# Side-chain requirements of a minibinder against a Marinitoga FlgN family protein

The surface covered by the binder was a long, mostly helical face of a FlgN family protein from Marinitoga, where leucines and isoleucines lay among polar and charged side chains. The 65-residue binder laid its first helix along this face, with its N-terminal loop and second helix alongside. All structures and binding effects described here were computed, and however credible, none was measured.

Target sequence: MPDINIKQIIHEELNILVDLFYFMEKLKNGILNNEDVKSLNYHLSKISEKSLELSKLEKQRIRIFEETSKMYNLKNTLNAFIDFFSKTDREVSDELKKMSEILLDISSTNETLKELLKTKLEYNDILIKLYKEPNNIPVYNKNGGYKNLIPNSGANWQG

Starting binder: MSSNGDFSLEDVLEILIEIRETIIEALEVNGPDDENPEEVEERIRELEEGREELREFLRRRRRRR

Structure prediction before any mutation:
Amino acid sequence: MPDINIKQIIHEELNILVDLFYFMEKLKNGILNNEDVKSLNYHLSKISEKSLELSKLEKQRIRIFEETSKMYNLKNTLNAFIDFFSKTDREVSDELKKMSEILLDISSTNETLKELLKTKLEYNDILIKLYKEPNNIPVYNKNGGYKNLIPNSGANWQG
Amino acid sequence: MSSNGDFSLEDVLEILIEIRETIIEALEVNGPDDENPEEVEERIRELEEGREELREFLRRRRRRR
Repeated sequence: MPDINIKQIIHEELNILVDLFYFMEKLKNGILNNEDVKSLNYHLSKISEKSLELSKLEKQRIRIFEETSKMYNLKNTLNAFIDFFSKTDREVSDELKKMSEILLDISSTNETLKELLKTKLEYNDILIKLYKEPNNIPVYNKNGGYKNLIPNSGANWQG
Repeated sequence: MSSNGDFSLEDVLEILIEIRETIIEALEVNGPDDENPEEVEERIRELEEGREELREFLRRRRRRR
């Protein structure tokens, strides 16, 4: 019964990680290909959805793995559990190996996304600096946590 | 290749936190949707709440030791 719970959680988590990676790649390619706001928002929505599902499973897996590690005196790492299950349940061991591999891919894609977003943000910032017309500045500059791109002293512009 | 790839239980949660930070940045850069302008703000709030939940979970585990 505990072994079935672990196997189901690992299997579900791997499937969610595969979906998460797929949509992260879609977002990356969407940014590179200048897809429109709606298309990018769709990818972001799916990534957010999968991230929330994954977080719930990770909390369960961590608790189960901690109990198992105490029972069998294992390190709390994926490799320790891969080795443990290689002897007791090879299917679980193989899925944990795939999980470790896809986590590396996800982490790498996330780093690429961070770089792409920095470039896109810098480009947008350049465009805003080229537009120095205060009446054309969106209300978001006044209401959001947006940094001051144009030094306006006082309330010269009435809105 | 032997130096990386051994993920602790906490490492996976930290990756999830980093992904949520990336998604928040992407939503901010991408901007509002004309049809549903409040959707971006709601999404960001949801992501921030989830990120803080994971951070709190990690903090509680570290306090036990």

Each mutant was made from, and compared with, the best design so far, termed the incumbent. Substitutions always refer to the binder.

## 1. E18T/I19N/T22N/P32F

In the binder, E18 lay near the like-charged target E111, I19 packed against target M24 and I106, T22 hydrogen-bonded to target N110, and P32 grazed target V37. The calculation strongly disfavored the mutant and found no reliable pose. A polar residue at the hydrophobic site of I19 may have contributed, although no substitution was isolated.

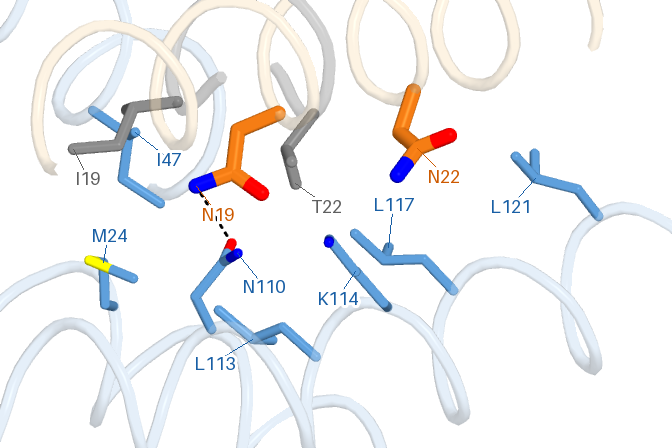
I19N and T22N near target M24, N110 and L113, with old side chains gray, new ones orange and target residues blue. Here and below, any dashes link polar atoms that lie close in one sampled model; the text follows the consensus of the predictions, so the two can differ.

## 2. F7Y/E18R/P32A/L54F

Positions 18 and 32 changed along with binder L54, which rested on target S55, and F7, which nestled among target L78, S100, L103 and L104. Binding was predicted to be severely impaired, with no dependable placement. The tyrosine hydroxyl may have suited the leucine-rich site poorly, but the cause remained unresolved.

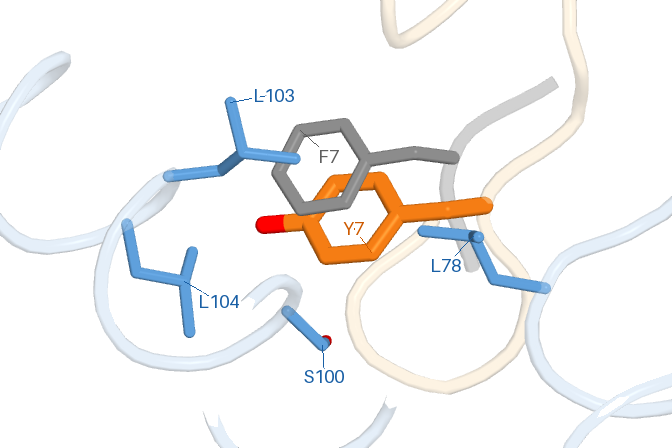
F7Y among target L78, S100, L103 and L104.

## 3. L16I

Binder L16 packed against target L54 and S55. Its replacement was predicted to improve binding, and the mutant became the incumbent. Isoleucine kept the same partners, so the contacts offered little explanation; its branching nearer the backbone may have fitted better.

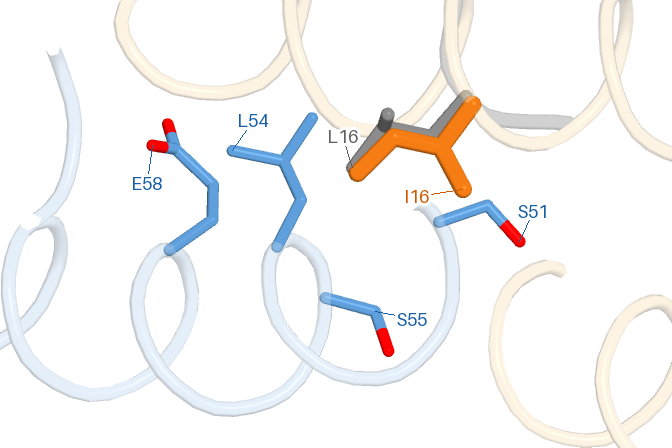
L16I beside target L54 and S55.

## 4. N4Y/I15H/E25Q/E53Q

Binder N4, I15 and E25 only brushed the target, near L104, L103 and L117 respectively, whereas E53 formed a salt bridge with target K59. The mutant was disfavored by the calculation. The binder shifted pose, with Y4 hydrogen-bonding to target E13 and R61 and H15 meeting target K114. These contacts apparently did not compensate for the original arrangement and its salt bridge.

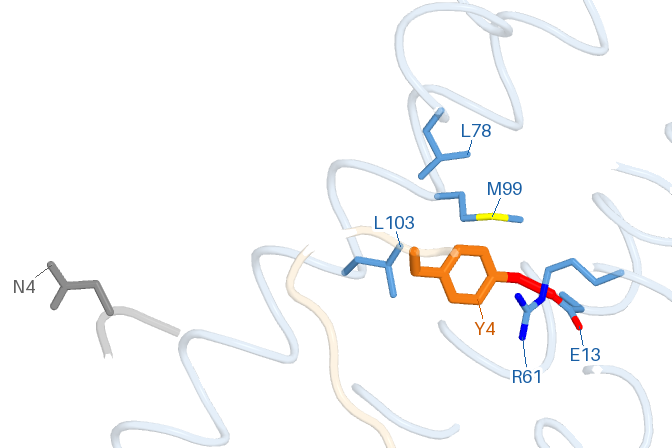
N4Y near target E13, R61, M99 and L103, with the old binder laid onto the new pose.

## 5. G5A/E10K/I15E/L47A

The backbone of binder G5 hydrogen-bonded to target S100, E10 had no stable partner, I15 skimmed target L103, I106 and S107, and L47 grazed target S48. A large impairment of binding was predicted, and no convincing complex emerged. Charge beside hydrophobic residues at position 15, or a less flexible loop, could have been responsible.

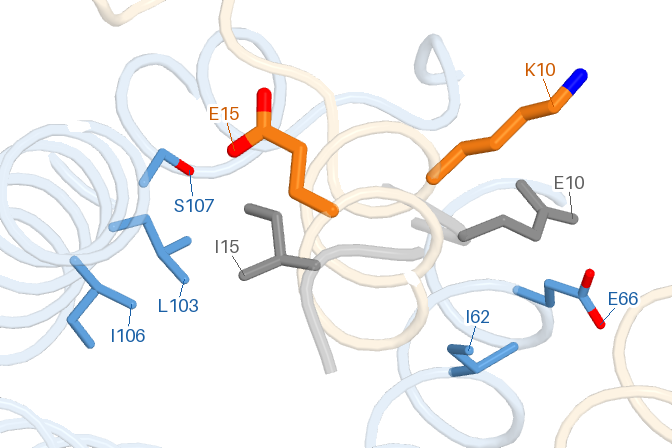
I15E and E10K, laid onto the earlier pose, with target I62, E66, L103 and I106.

## 6. D6N/L13I/N30Y

Binder D6 hydrogen-bonded to target T77 and N79, L13 packed against target E58 and I62, and N30 hydrogen-bonded to target V37 and N41. The calculation favored this mutant, and all three substitutions were carried forward. N6 added a hydrogen bond to target N79, I13 kept its partners, and Y30 spread across target I31, V37, L40, L117 and K120 while bonding to N41 through its backbone. The ring's cover of this largely hydrophobic patch was a plausible, though not isolated, source of the gain.

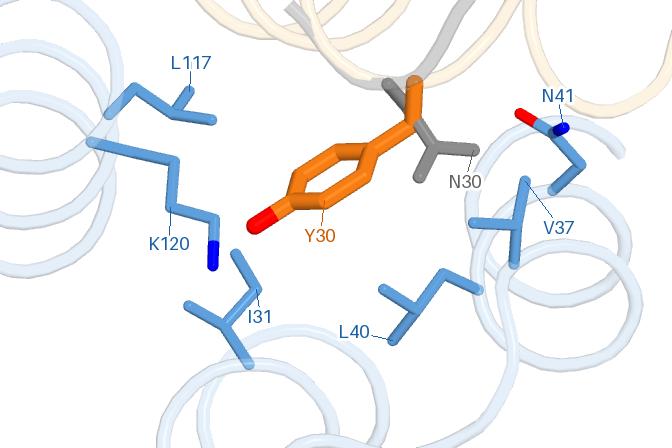
N30Y among target I31, V37, L40, N41, L117 and K120.

## 7. V12I/D33Q/E52D/R61V

Binder V12 touched target E58 and L103, D33 touched target V37, and E52 had no regular partner; binder R61 packed against target I62 and paired with target E66. Together the substitutions were predicted to improve binding, giving a new incumbent. The packing partners persisted and the salt bridge disappeared, while binder L9 gained target T77 and F81 and a backbone hydrogen bond to target R61. The larger I12 may have helped seat the neighboring loop.

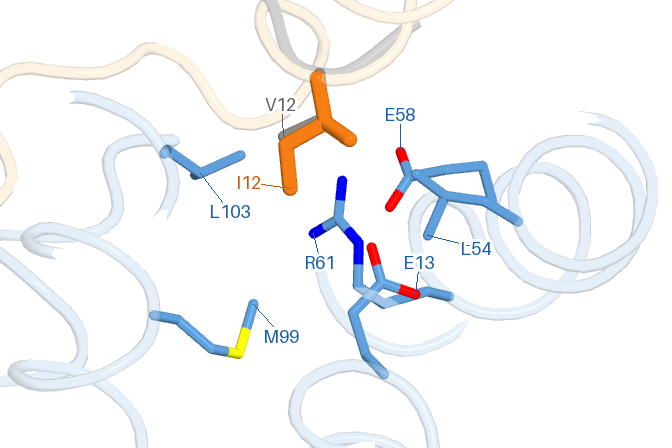
V12I near target E58, R61 and L103.

## 8. T22Y

Binder T22 hydrogen-bonded to target N110 and packed against target L113. This single substitution was heavily disfavored by the calculation, leaving no credible pose. The site probably lacked room for a ring, and the hydrogen bond may have depended on the geometry of threonine.

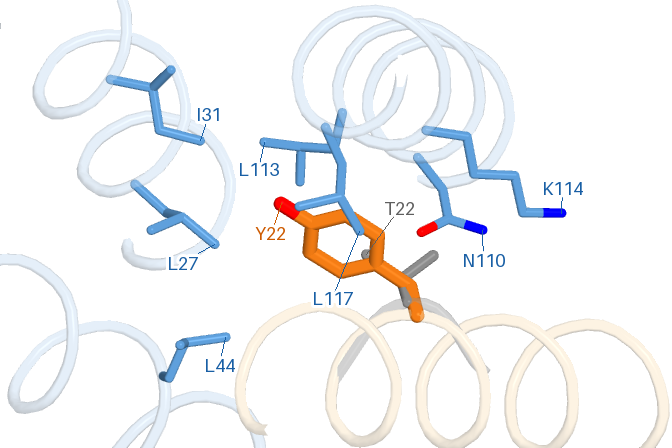
T22Y near target N110, L113, K114 and L117.

## 9. S8T/I13Y/D34L

Binder S8 grazed target N76 and T77, I13 lay against target E58 and I62, and D34 touched target K38. The combination was predicted to impair binding. T8 and Y13 kept their predecessors' partners and L34 moved to target V37 and N41, but binder L9 lost its recently gained contacts. The bulk of Y13 may have displaced it.

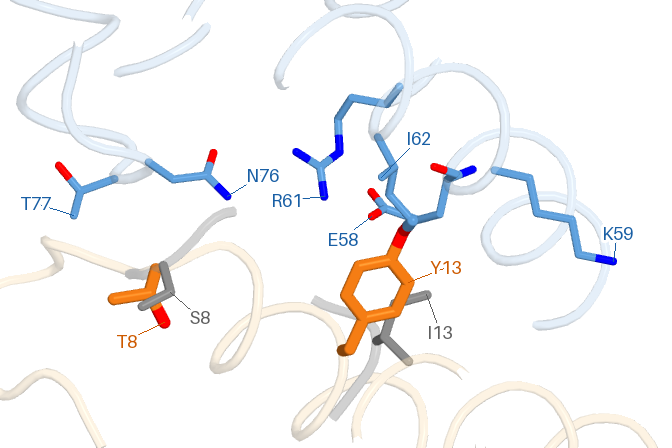
I13Y and S8T near target E58, I62, N76 and T77.

## 10. E28M/Y30R/R64Q

Binder E28 brushed target L121, Y30 covered the patch around target L40, and R64 formed a salt bridge with target E66. The calculation disfavored the mutant by a wide margin. R30 only skimmed target V37 and N41, while M28 and Q64 had no lasting contacts. Losing the aromatic cover probably mattered, possibly compounded by the missing salt bridge.

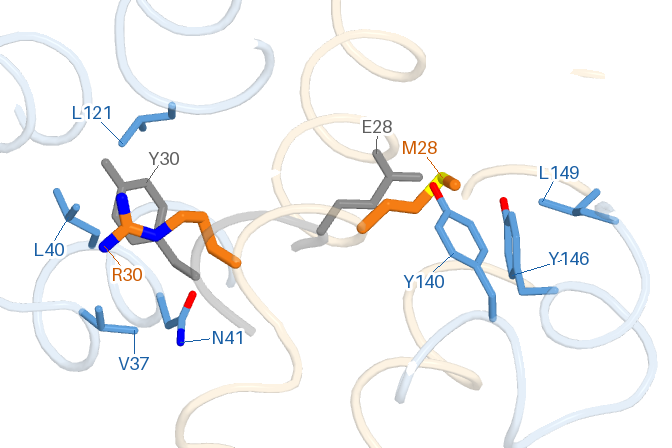
Y30R and E28M with target V37, L40, N41 and L121.

## 11. F7A/E25D/F57R/R65I

Besides F7 in its leucine-rich site, this mutant altered binder E25, now against target L117 and L121; F57, against target K59 and I62; and R65, paired with target E66. Binding was predicted to be impaired. D25 kept its partners, but A7 retained only target L78, R57 brought positive charge near target K59, and I65 disengaged. Lost hydrophobic packing and repulsion were both plausible causes.

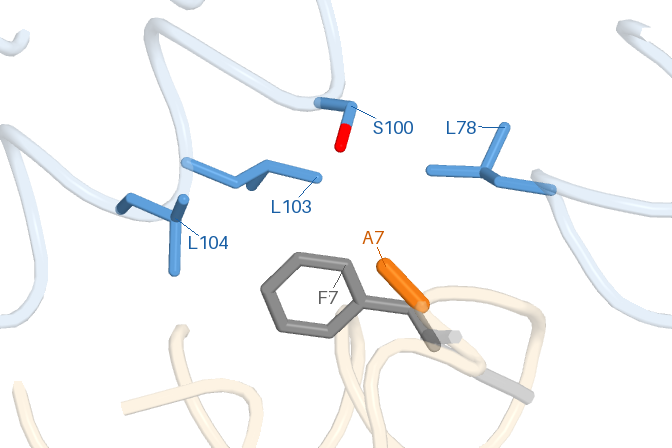
F7A among target L78, S100, L103 and L104.

## 12. I19F/I23R/E25L/A26D

Binder I19 packed against target M24, I23 against target L44, I47 and S48, E25 against target L117 and L121, and A26 against target L44 and L117. The mutant was sharply disfavored, and the calculation could not place it reliably. Charges at positions 23 and 26 would have faced hydrophobic surface, and F19 may have added crowding.

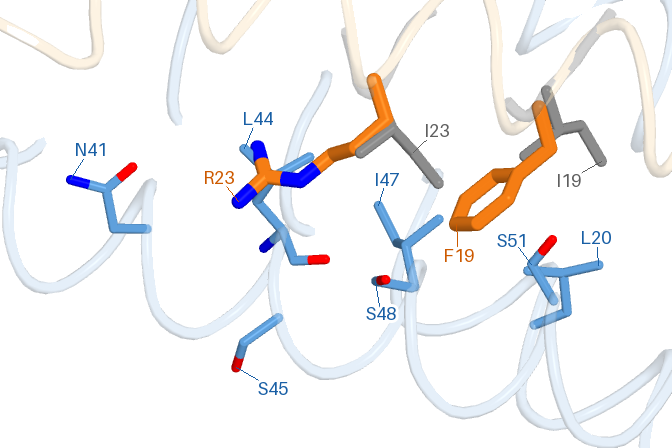
I19F and I23R, laid onto the earlier pose, near target L20, L44, I47 and S48.

## 13. F7L/L54F/F57M/R64K

The original binder residues engaged the target's leucine-rich site (F7), S55 (L54), K59 and I62 (F57), and E66 (R64). Although chemically conservative, the substitutions were predicted to impair binding. All four replacements kept these partners, and F54 added target E58, so their contacts did not explain the result. Leucine and methionine may have filled their sites less fully than rings.

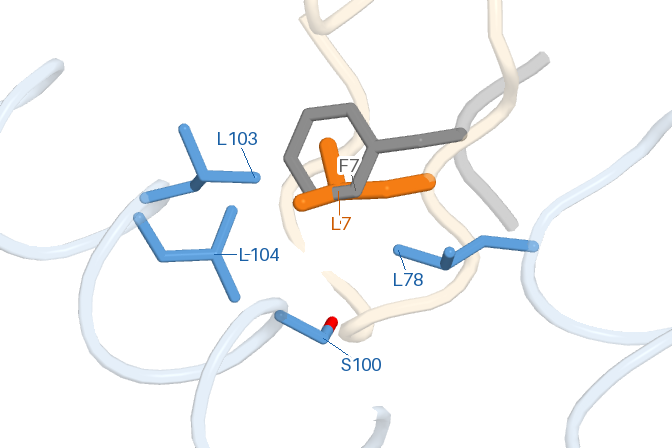
F7L among target L78, S100, L103 and L104.

## 14. N4W/Y30V/R65Y

Binder N4 had no consistent contact, Y30 covered its hydrophobic patch, and R65 touched target E66 and N76. The predicted impairment of binding was large. W4 reached target L104 and Y65 disengaged, while V30 packed only against target L40, although its backbone bond survived. As with Y30R, the exposed patch was a likely contributor.

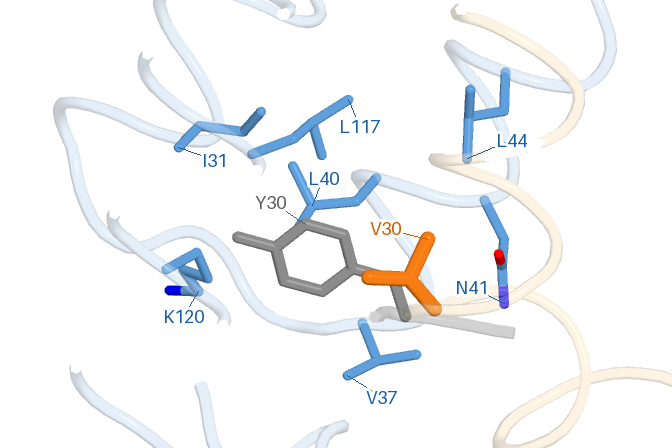
Y30V among target I31, V37, L40, N41 and L117.

## 15. I19V

Binder I19 rested on target M24. Shortening it left predicted binding essentially unchanged, and the incumbent was retained. Valine still reached target M24, suggesting that a compact, branched hydrophobic residue sufficed.

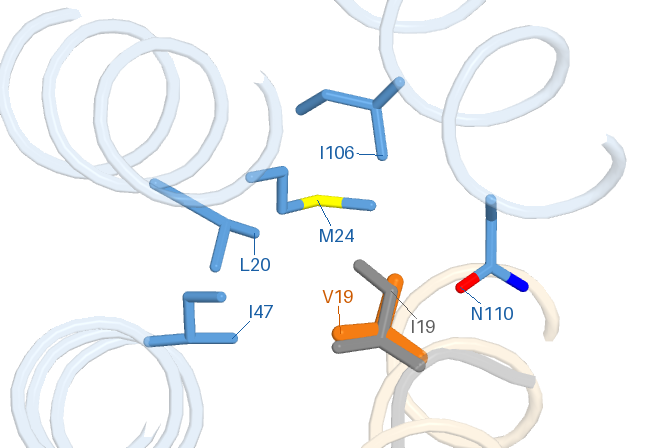
I19V near target L20, M24 and I106.

## 16. I16E

Binder I16 packed against target L54, S55 and E58. The calculation disfavored glutamate here. It retained packing only with target L54 and lay near the like-charged target E58, while binder L9 lost contacts. Repulsion and reduced hydrophobic packing probably both contributed.

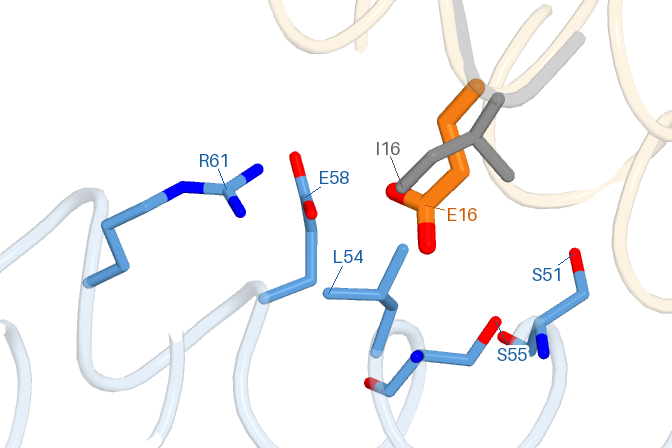
I16E beside target L54, S55 and E58.

## 17. R65M

The binder's terminal R65 touched target N76 and formed a salt bridge with target E66. Methionine was neither favored nor disfavored by the calculation and was not adopted. It packed against target I62, E66 and N76, perhaps offsetting the lost bridge, while binder R64 also engaged target E66.

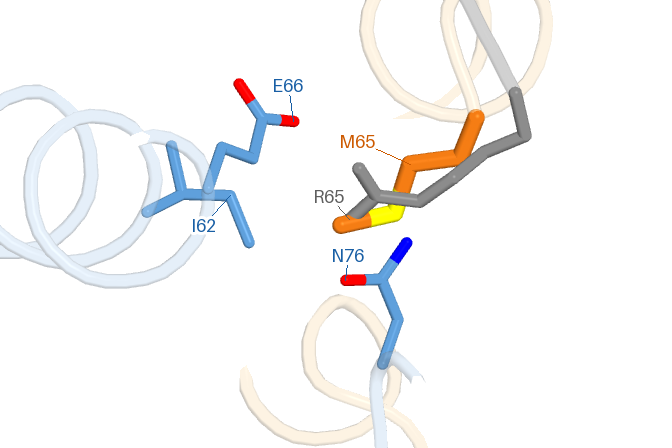
R65M near target I62, E66 and N76.

## What the predictions favored

The best design was mutant 7, carrying D6N/V12I/L13I/L16I/N30Y/D33Q/E52D/R61V. Its interface was modelled with confidence, and its predicted binding was far better than that of the starting binder.

Final binder: MSSNGNFSLEDIIEIIIEIRETIIEALEVYGPQDENPEEVEERIRELEEGRDELREFLRRVRRRR

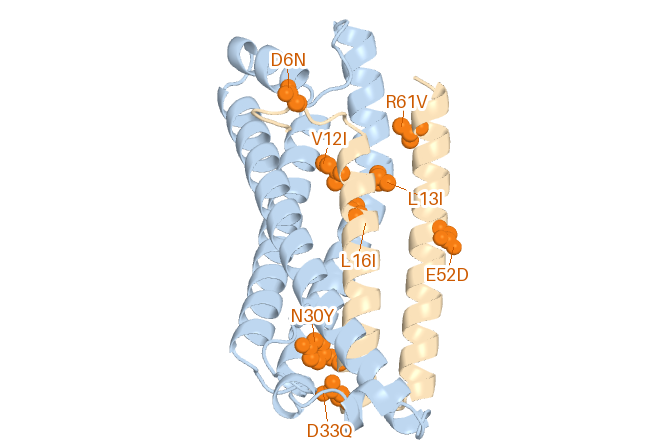
The final complex, with the target pale blue, the binder pale orange and side chains that differ from the start as orange spheres.

The predictions favored a hydrophobic stripe along the binder's first helix: isoleucine at 12, 13, 16 and 23, isoleucine or valine at 19, and alanine at 26. Threonine at 22 supplied a hydrogen bond to target N110, and R20, never varied, bonded to target S51 and S55. Rings flanked this stripe, with F7 in the target's leucine-rich site beside the anchoring L9, and Y30 over target I31, V37, L40 and L117. On the second helix, F57 covered target K59 and I62, whereas the terminal salt bridge at 65 proved replaceable.

The clearest changes to avoid, each tested alone, were tyrosine at 22 and glutamate at 16. Combined mutants also argued, less directly, against replacing the rings at 7, 30 and 57, adding bulk at 13 or 19, and placing polar or charged residues at 19, 23 or 26.